How does a binder grip a sheet where greasy and charged side chains lie side by side? This site on the DUF4279 domain-containing protein of Acinetobacter rudis mixes aromatic rings with acids and bases, so a partner must cover the rings without burying a charge unpaired.

Target sequence: MSFERSNDYLMEIEFCLNQSNELNSQMLLFLNVIEKKYLNSGRCLDITSDVKSFRVSCKGIVDSDNNTIINTFFAAIKDFKTAFVDSVNKGGNVDFSIYLWLLKASDTPQIDFNLERVQLLGEIGANLSFVVYTYDPE

Starting minibinder: SKESEELAELIKESLKGIVSIAIIHIKINGSVKVFVPIKYDEEKIEKVKEAMQRIKDSGKYLVDVTVYDPPLDKALISIWALKRSEGSKASS

The two are predicted to dock like this:
């Protein structure tokens, strides 16, 4: 039965950094590493940056593979934890956001954060945001 | 912040007359996230893209626009924007 499959909602995952200092070589390497990981998976990744900020997002996620995609973000973030910790310690902002658009009122997505994920974000001092929309335009 | 509020207002004003609903979030990091749910309408989608491209072309902001085209004749336009740091160059 396919009518309640992952195509019943959209997910966008977003990881942002905005700081006063220029992005250092570790942050730039992070962008290359995460882009390569997604290229190998066949999924589209958008990267936008200037000298002091970046945004990495994965958009159009509508299937059961959501946990794998979140794991890919967390694996890459973990490998560069020190750079993000240093940014926050110097007044930078690091955000991890999940946006969900429920296409039907019956959609019930589940997103789990295990202890390792919660600890990593906490050690960095990153913000975590969940935004759920059920709005159906007429 | 003042800068993010001004950016949110700029996006809101740029969308005026194109779409009836824009859901605006001002993030702690100063970026602005805007969601525009519409019935699928290629002309409106292109007008939103053009409005955001004009903001991007000013050189003052990072702007990213994505259009999701889910089933049931809908479209969701996702906009992210951030005021560029002074002295920054466009990189996308």
């Amino acid at each position: 039965m396919s009518f309640e499959r992952s195509n019943d909602y959209l997910m966008e995952i977003e990881f942002c950094l905005n700081q006063s200092n220029e992005l250092n070589s570790q942050m730039l390497l992070f962008l290359n590493v995460i882009e390569k990981k997604y290229l190998n998976s066949g999924r589209c990744l958008d990267i936008t940056s200037d000298v002091k900020s970046f945004r990495v997002s994965c958009k159009g996620i509508v299937d059961s593979d959501n946990n794998t995609i979140i794991n890919t973000f967390f694996a890459a973030i973990k490998d560069f934890k020190t750079a993000f910790v240093d940014s926050v310690n110097k007044g930078g902002n690091v955000d991890f956001s999940i946006y969900l658009w429920l296409l039907k009122a019956s959609d019930t997505p589940q997103i789990d954060f295990n202890l390792e994920r919660v600890q990593l974000l906490g050690e960095i001092g990153a913000n975590l945001s969940f935004v759920v929309y059920t709005y159906d335009p007429e | 912040s003042k800068e993010s509020e001004e950016l949110a207002e700029l996006i809101k004003e740029s969308l005026k007359g194109i779409v009836s609903i824009a859901i605006i979030h001002i993030k702690i990091n100063g970026s602005v996230k805007v969601f525009v749910p519409i019935k699928y309408d290629e002309e409106k989608i292109e007008k939103v893209k053009e409005a955001m491209q004009r903001i991007k072309d000013s050189g003052k902001y990072l702007v990213d626009v994505t259009v999701y085209d889910p089933p049931l004749d809908k479209a969701l336009i996702s906009i992210w924007a951030l005021k560029r740091s002074e002295g920054s160059k466009a990189s996308s």

All structures here, and all effects on binding, are predicted by computation and not measured. Each variant makes substitutions in the template, the best binder so far.

## Positions 62 and 64

What if the binder takes L62→F and D64→L? L62 rests on the target's T48 and D50, while D64 forms salt bridges with target R55 and K59, close to the like-charged D46.

Predicted binding is reduced. F62 adds contact with target S49, but L64 only touches D46. Lost charge pairing or the bulkier ring could be responsible.

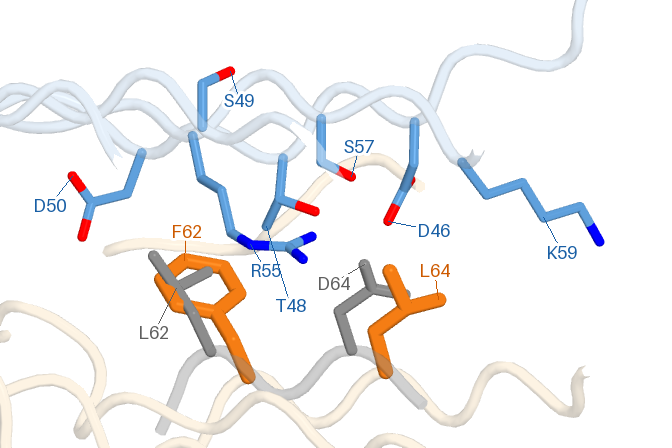
L62→F and D64→L near target T48, D50, R55 and K59, with old side chains gray, new ones orange and target residues blue. Dashes in these pictures mark polar contacts in a single prediction; the text follows the consensus of the predictions, so the two can differ.

## Positions 38 and 82

What about I38→L with L82→K? I38 grazes target P137, and L82 grazes target N18 and S53.

This variant is predicted to bind better and becomes the template. L38 has no steady contact, whereas K82 forms a salt bridge with target D50 and a hydrogen bond to S53. Lysine probably suits this polar patch, though neither substitution is tested alone.

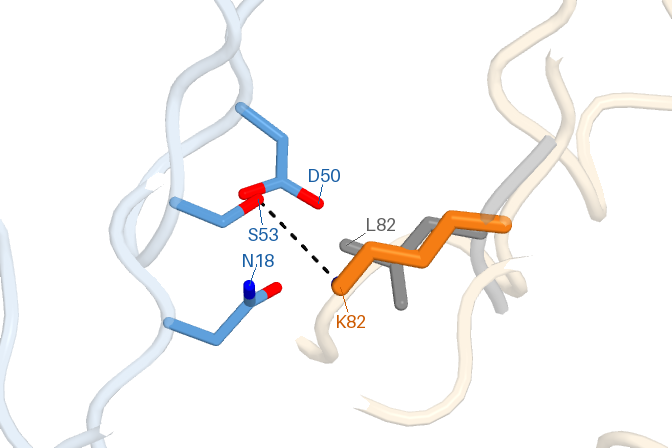
L82→K beside target N18, D50 and S53.

## Positions 76 and 86

How do L76→F and E86→N fare? L76 lies against target W101, and E86 brushes target V51 and K52.

Predicted binding is essentially unchanged, so the template stays. F76 also reaches target L103, but the binder's Y68 loses hold of target G60, perhaps offsetting the gain. N86 makes no lasting contact.

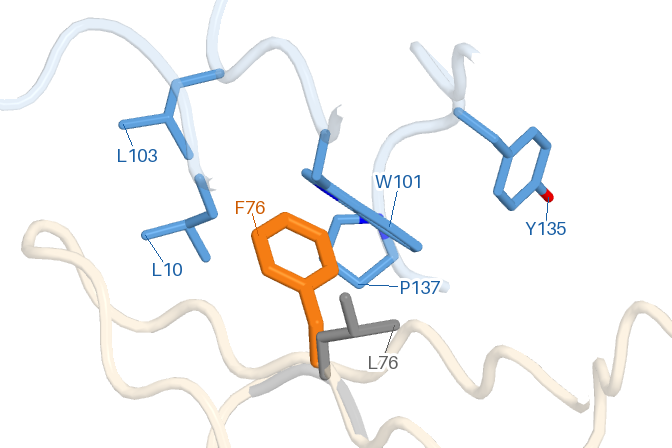
L76→F near target W101 and L103.

## Positions 62 and 85

What happens with L62→R and S85→N? L62 covers target T48, S49 and D50; S85 hydrogen-bonds to D50 and leans on target K52.

The pair is predicted to weaken binding greatly. R62 gains a salt bridge to D50 and hydrogen bonds to target T48 and S53, but N85 lets go, and the binder's Y68 loses its bond to target E12. The new polar contacts apparently cannot repay the disruption.

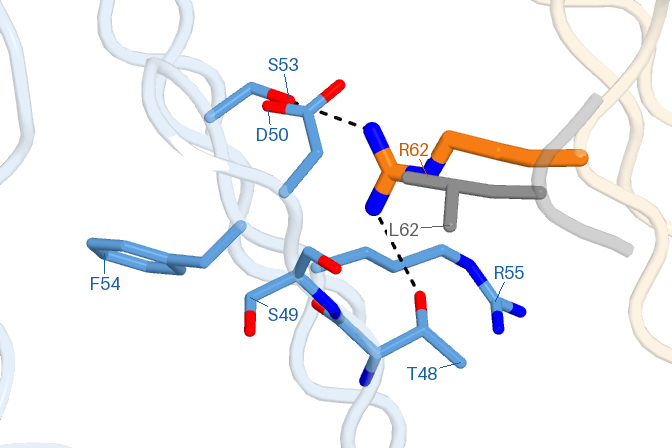
L62→R among target T48, S49, D50 and S53.

## Position 69

Does D69→E matter, given that D69 has no steady partner on the target?

Predicted binding holds level, and the substitution is dropped. E69 finds no partner either, so the acid's length seems unimportant.

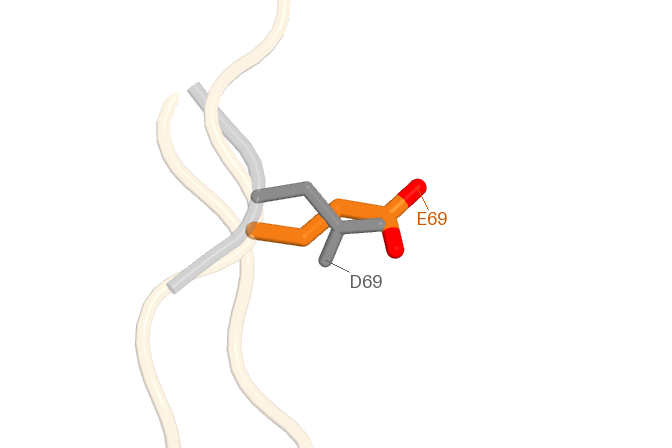
D69→E, with no target residue close enough to draw.

## Positions 29 and 74

What follows from N29→T and K74→R? N29 hydrogen-bonds to target D95, and K74 lies against target Y135.

Predicted binding is improved, and both are carried forward. T29 settles on target C16 and N93, its backbone bonding to N18, while neighboring I28 gains target N93 and N127. R74 only skims target L103 and D136. A better-seated loop is a plausible reason, though arginine may contribute.

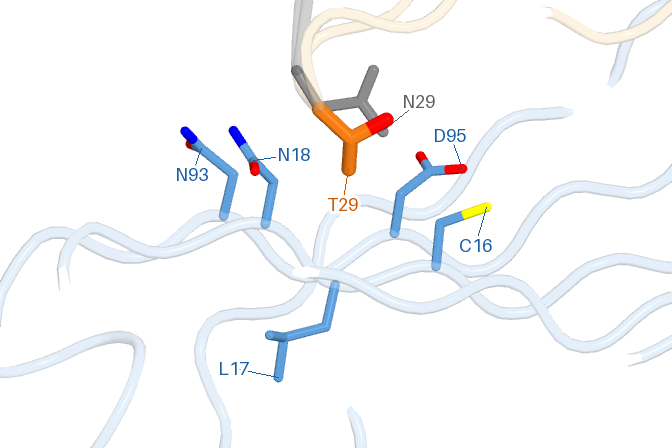
N29→T near target C16, N18, N93 and D95.

## Positions 27 and 75

Where do K27→R and A75→E lead? K27 hydrogen-bonds to target S97 and Y99; A75 has no stable contact.

The variant is predicted to bind far more weakly. R27 adds salt bridges to target E14 and D95, and E75's backbone bonds to target Y135, yet binder I28 and T29 both lose target N93. The larger arginine may unseat that loop, or the new acid may be costly.

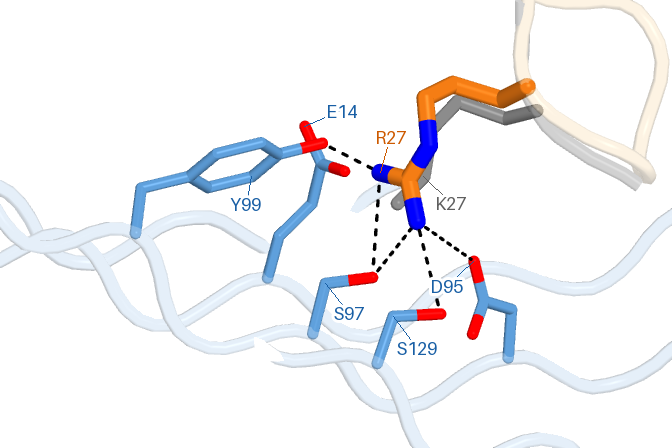
K27→R among target E14, D95, S97, Y99 and S129.

## Positions 38 and 88

What do L38→Y and S88→D bring? L38 only just reaches target P137, as S88 does target K52.

By the score, the variant is neither superior nor inferior, and it is set aside. Y38 finds no steady partner. D88 bonds to the backbone of target V51 but approaches the acidic D50, effects that may cancel.

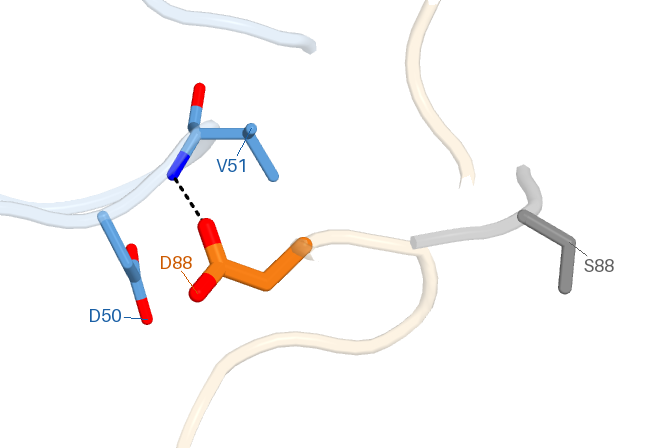
S88→D near target D50 and V51, with the old binder laid onto the new pose.

## Position 39

Would K39→R change anything, when K39 merely brushes target P137?

Predicted binding stays about the same, and lysine remains. R39 skims target P137 and E138 without a salt bridge, probably too peripheral to count.

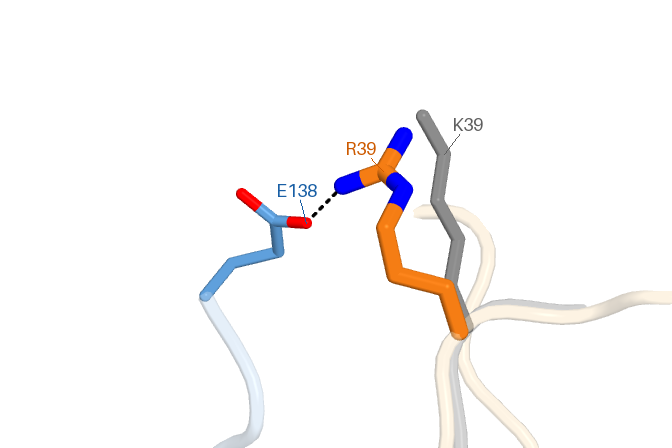
K39→R near target E138.

## Positions 37 and 68

How does the binder respond to P37→Q and Y68→R? P37 sits on target W101 and Y135. Y68 spans target L10, E12, K59 and G60, hydrogen-bonding to E12 and the G60 backbone.

It is predicted to bind worse. Q37 bonds to target Y133 but leaves W101, and R68 keeps only L10 and G60, forming no salt bridge with E12. The original rings likely fit these surfaces better than flexible polar chains.

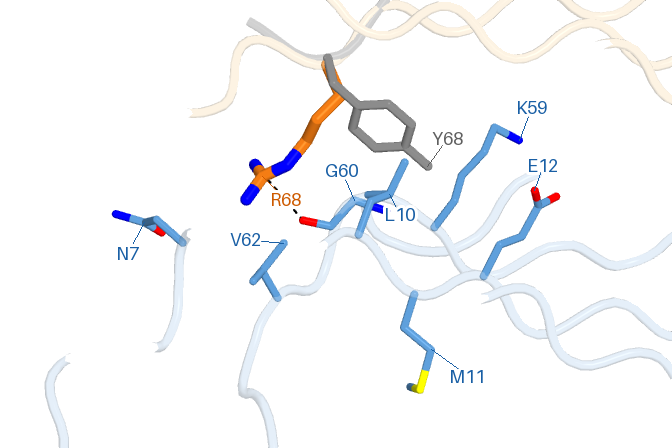
Y68→R near target L10, E12, K59 and G60.

## Positions 28 and 74

And I28→Q with R74→K? I28 nestles against target N93 and N127, while R74 lightly touches target L103 and D136.

This variant is inferior by the score. Q28 gives up N93 and, like binder T29, bonds to target D95; K74 touches target Y135 and P137. The loop may prefer isoleucine's packing, but losing arginine could also matter.

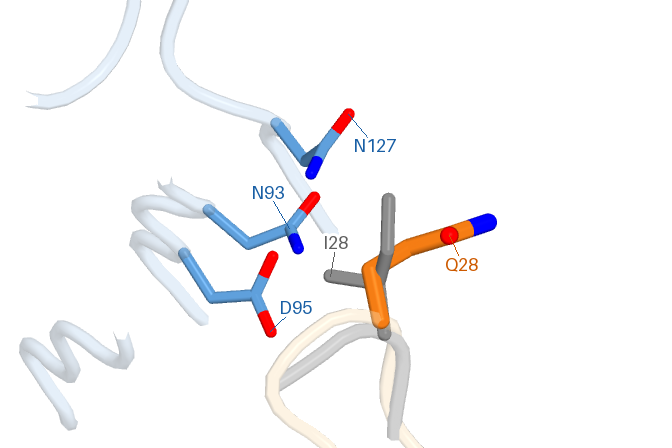
I28→Q near target N93, D95 and N127.

## Positions 64 and 75

What comes of D64→H and A75→V? D64 pairs with target R55 and K59 near D46, and A75 lacks a steady contact.

Predicted binding hardly moves, so neither is kept. H64 touches D46 and hydrogen-bonds to R55, while V75 grazes target Y135. The salt bridges at 64 thus seem replaceable, perhaps because histidine stays polar and avoids repelling D46.

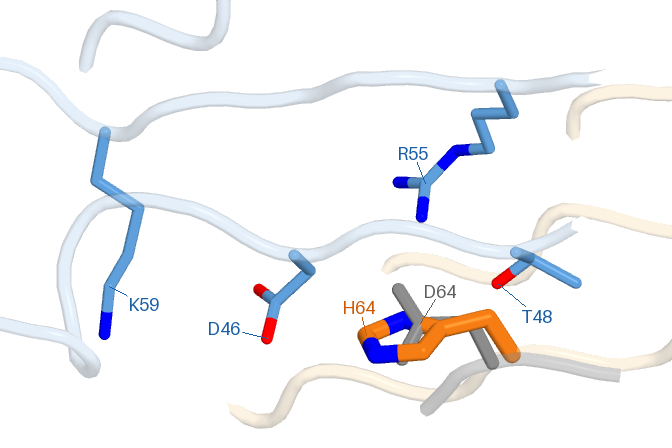
D64→H among target D46, R55 and K59.

## Position 70

What does P70→L do, where the template's proline has no steady hold on the target?

It is predicted to strengthen binding, giving a new template. L70 packs against target L103 and Y135, and the backbones of binder L38 and A75 hydrogen-bond to Y135. Leucine probably covers this hydrophobic edge and helps its neighbors settle.

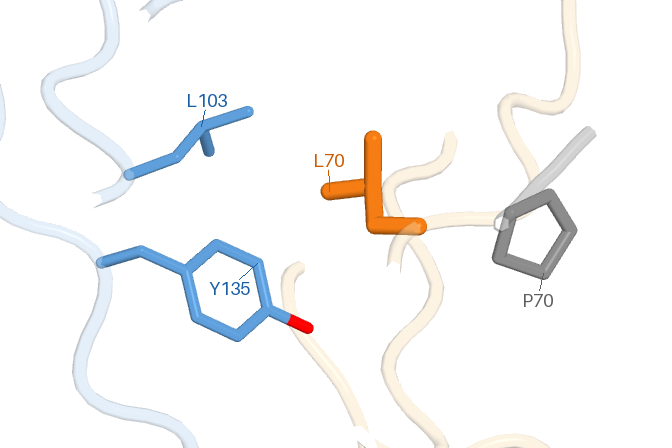
P70→L beside target L103 and Y135.

## Positions 35 and 85

What is the effect of F35→Q and S85→T? F35 contacts target E12, Y99, W101 and Y133; S85 bonds to target D50 and touches K52.

Predicted binding is sharply reduced. T85 preserves serine's contacts, but Q35 loses E12 and Y99, and binder I23 slips off W101. Removing a ring from this aromatic cluster is the likelier cause.

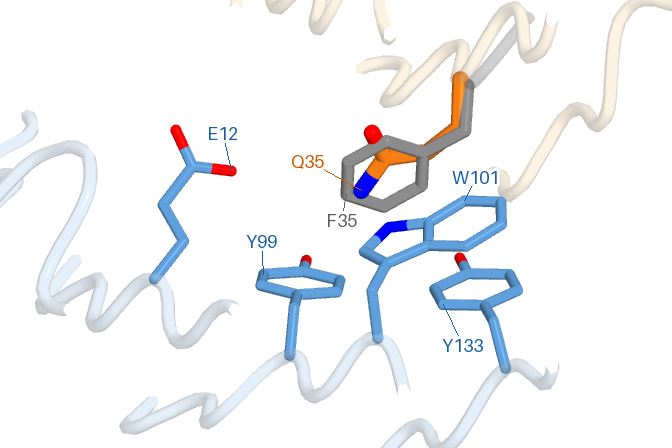
F35→Q against target E12, Y99, W101 and Y133.

## Position 33

What about K33→G? K33 forms salt bridges with target E12 and E14 and lies along Y99, near the like-charged R55.

The binder is predicted to bind much worse. G33 makes no steady contact, and binder H25 loses target Y133. This lone substitution probably leaves the acids undercompensated, and glycine may also loosen the strand.

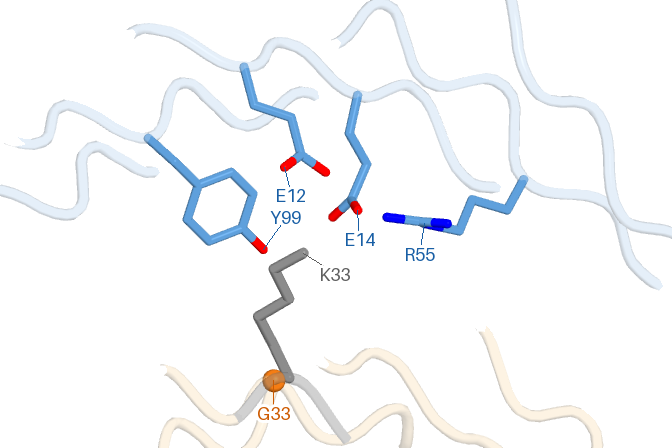
K33→G near target E12, E14, R55 and Y99.

## Positions 29 and 74 again

How do T29→E and R74→A compare with the template? T29 touches target C16, N18 and N93; R74 bonds to the backbone of target L103 and rests on Y135.

Together they are predicted to weaken binding. E29 loses N93 and brings its charge near target D95, while A74 loses the bond to L103. Either could explain the decline.

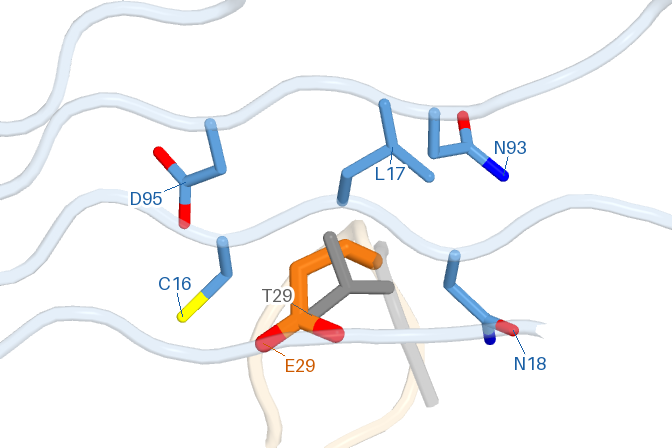
T29→E near target C16, N18, N93 and D95.

## Positions 85 and 89

Do S85→A and K89→R make a difference? S85 bonds to target D50 through both backbone and side chain and touches K52; K89 has no steady partner.

Predicted binding is virtually unchanged, and the template stands. A85 retains the backbone bond and the K52 contact, while R89 stays free. Serine's hydroxyl appears dispensable.

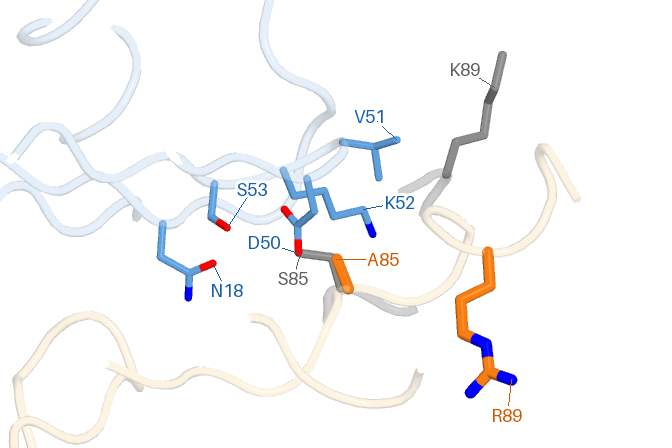
S85→A and K89→R near target D50, V51 and K52.

## What this target wants

The best design carries N29→T, I38→L, P70→L, K74→R and L82→K. It is predicted to bind far better than the starting binder, with a confidently modelled interface.

Final sequence: SKESEELAELIKESLKGIVSIAIIHIKITGSVKVFVPLKYDEEKIEKVKEAMQRIKDSGKYLVDVTVYDLPLDRALISIWAKKRSEGSKASS

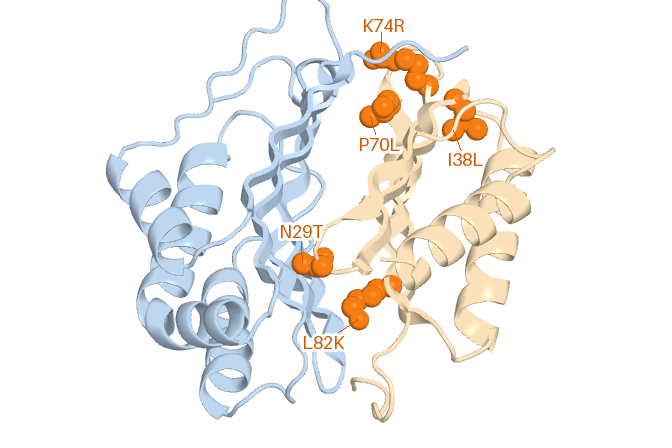
The final complex, with target pale blue, binder pale orange and side chains that differ from the start as orange spheres.

The predictions favor lysine at binder position 33, facing target E12 and E14, and leucine at 70, against target L103 and Y135. Both positions were tested alone.

Paired substitutions give less certain support for an aromatic ring at binder 35, amid target Y99, W101 and Y133, and for keeping binder P37, L62, Y68 and R74. They also favor binder I28 and T29 against target N93, lysine at 27, and a polar side chain at 64 near target R55. Lysine at 82 suits the target's polar N18 and S53, although its salt bridge to D50 is absent from the final model.

The predictions argue against stripping the binder's central ring or lysine, placing an acid beside target D95, or assuming that arginine's extra salt bridges will repay disturbed contacts nearby. Conservative changes at the binder's fringe, at 39, 69 and 89, appear to offer little.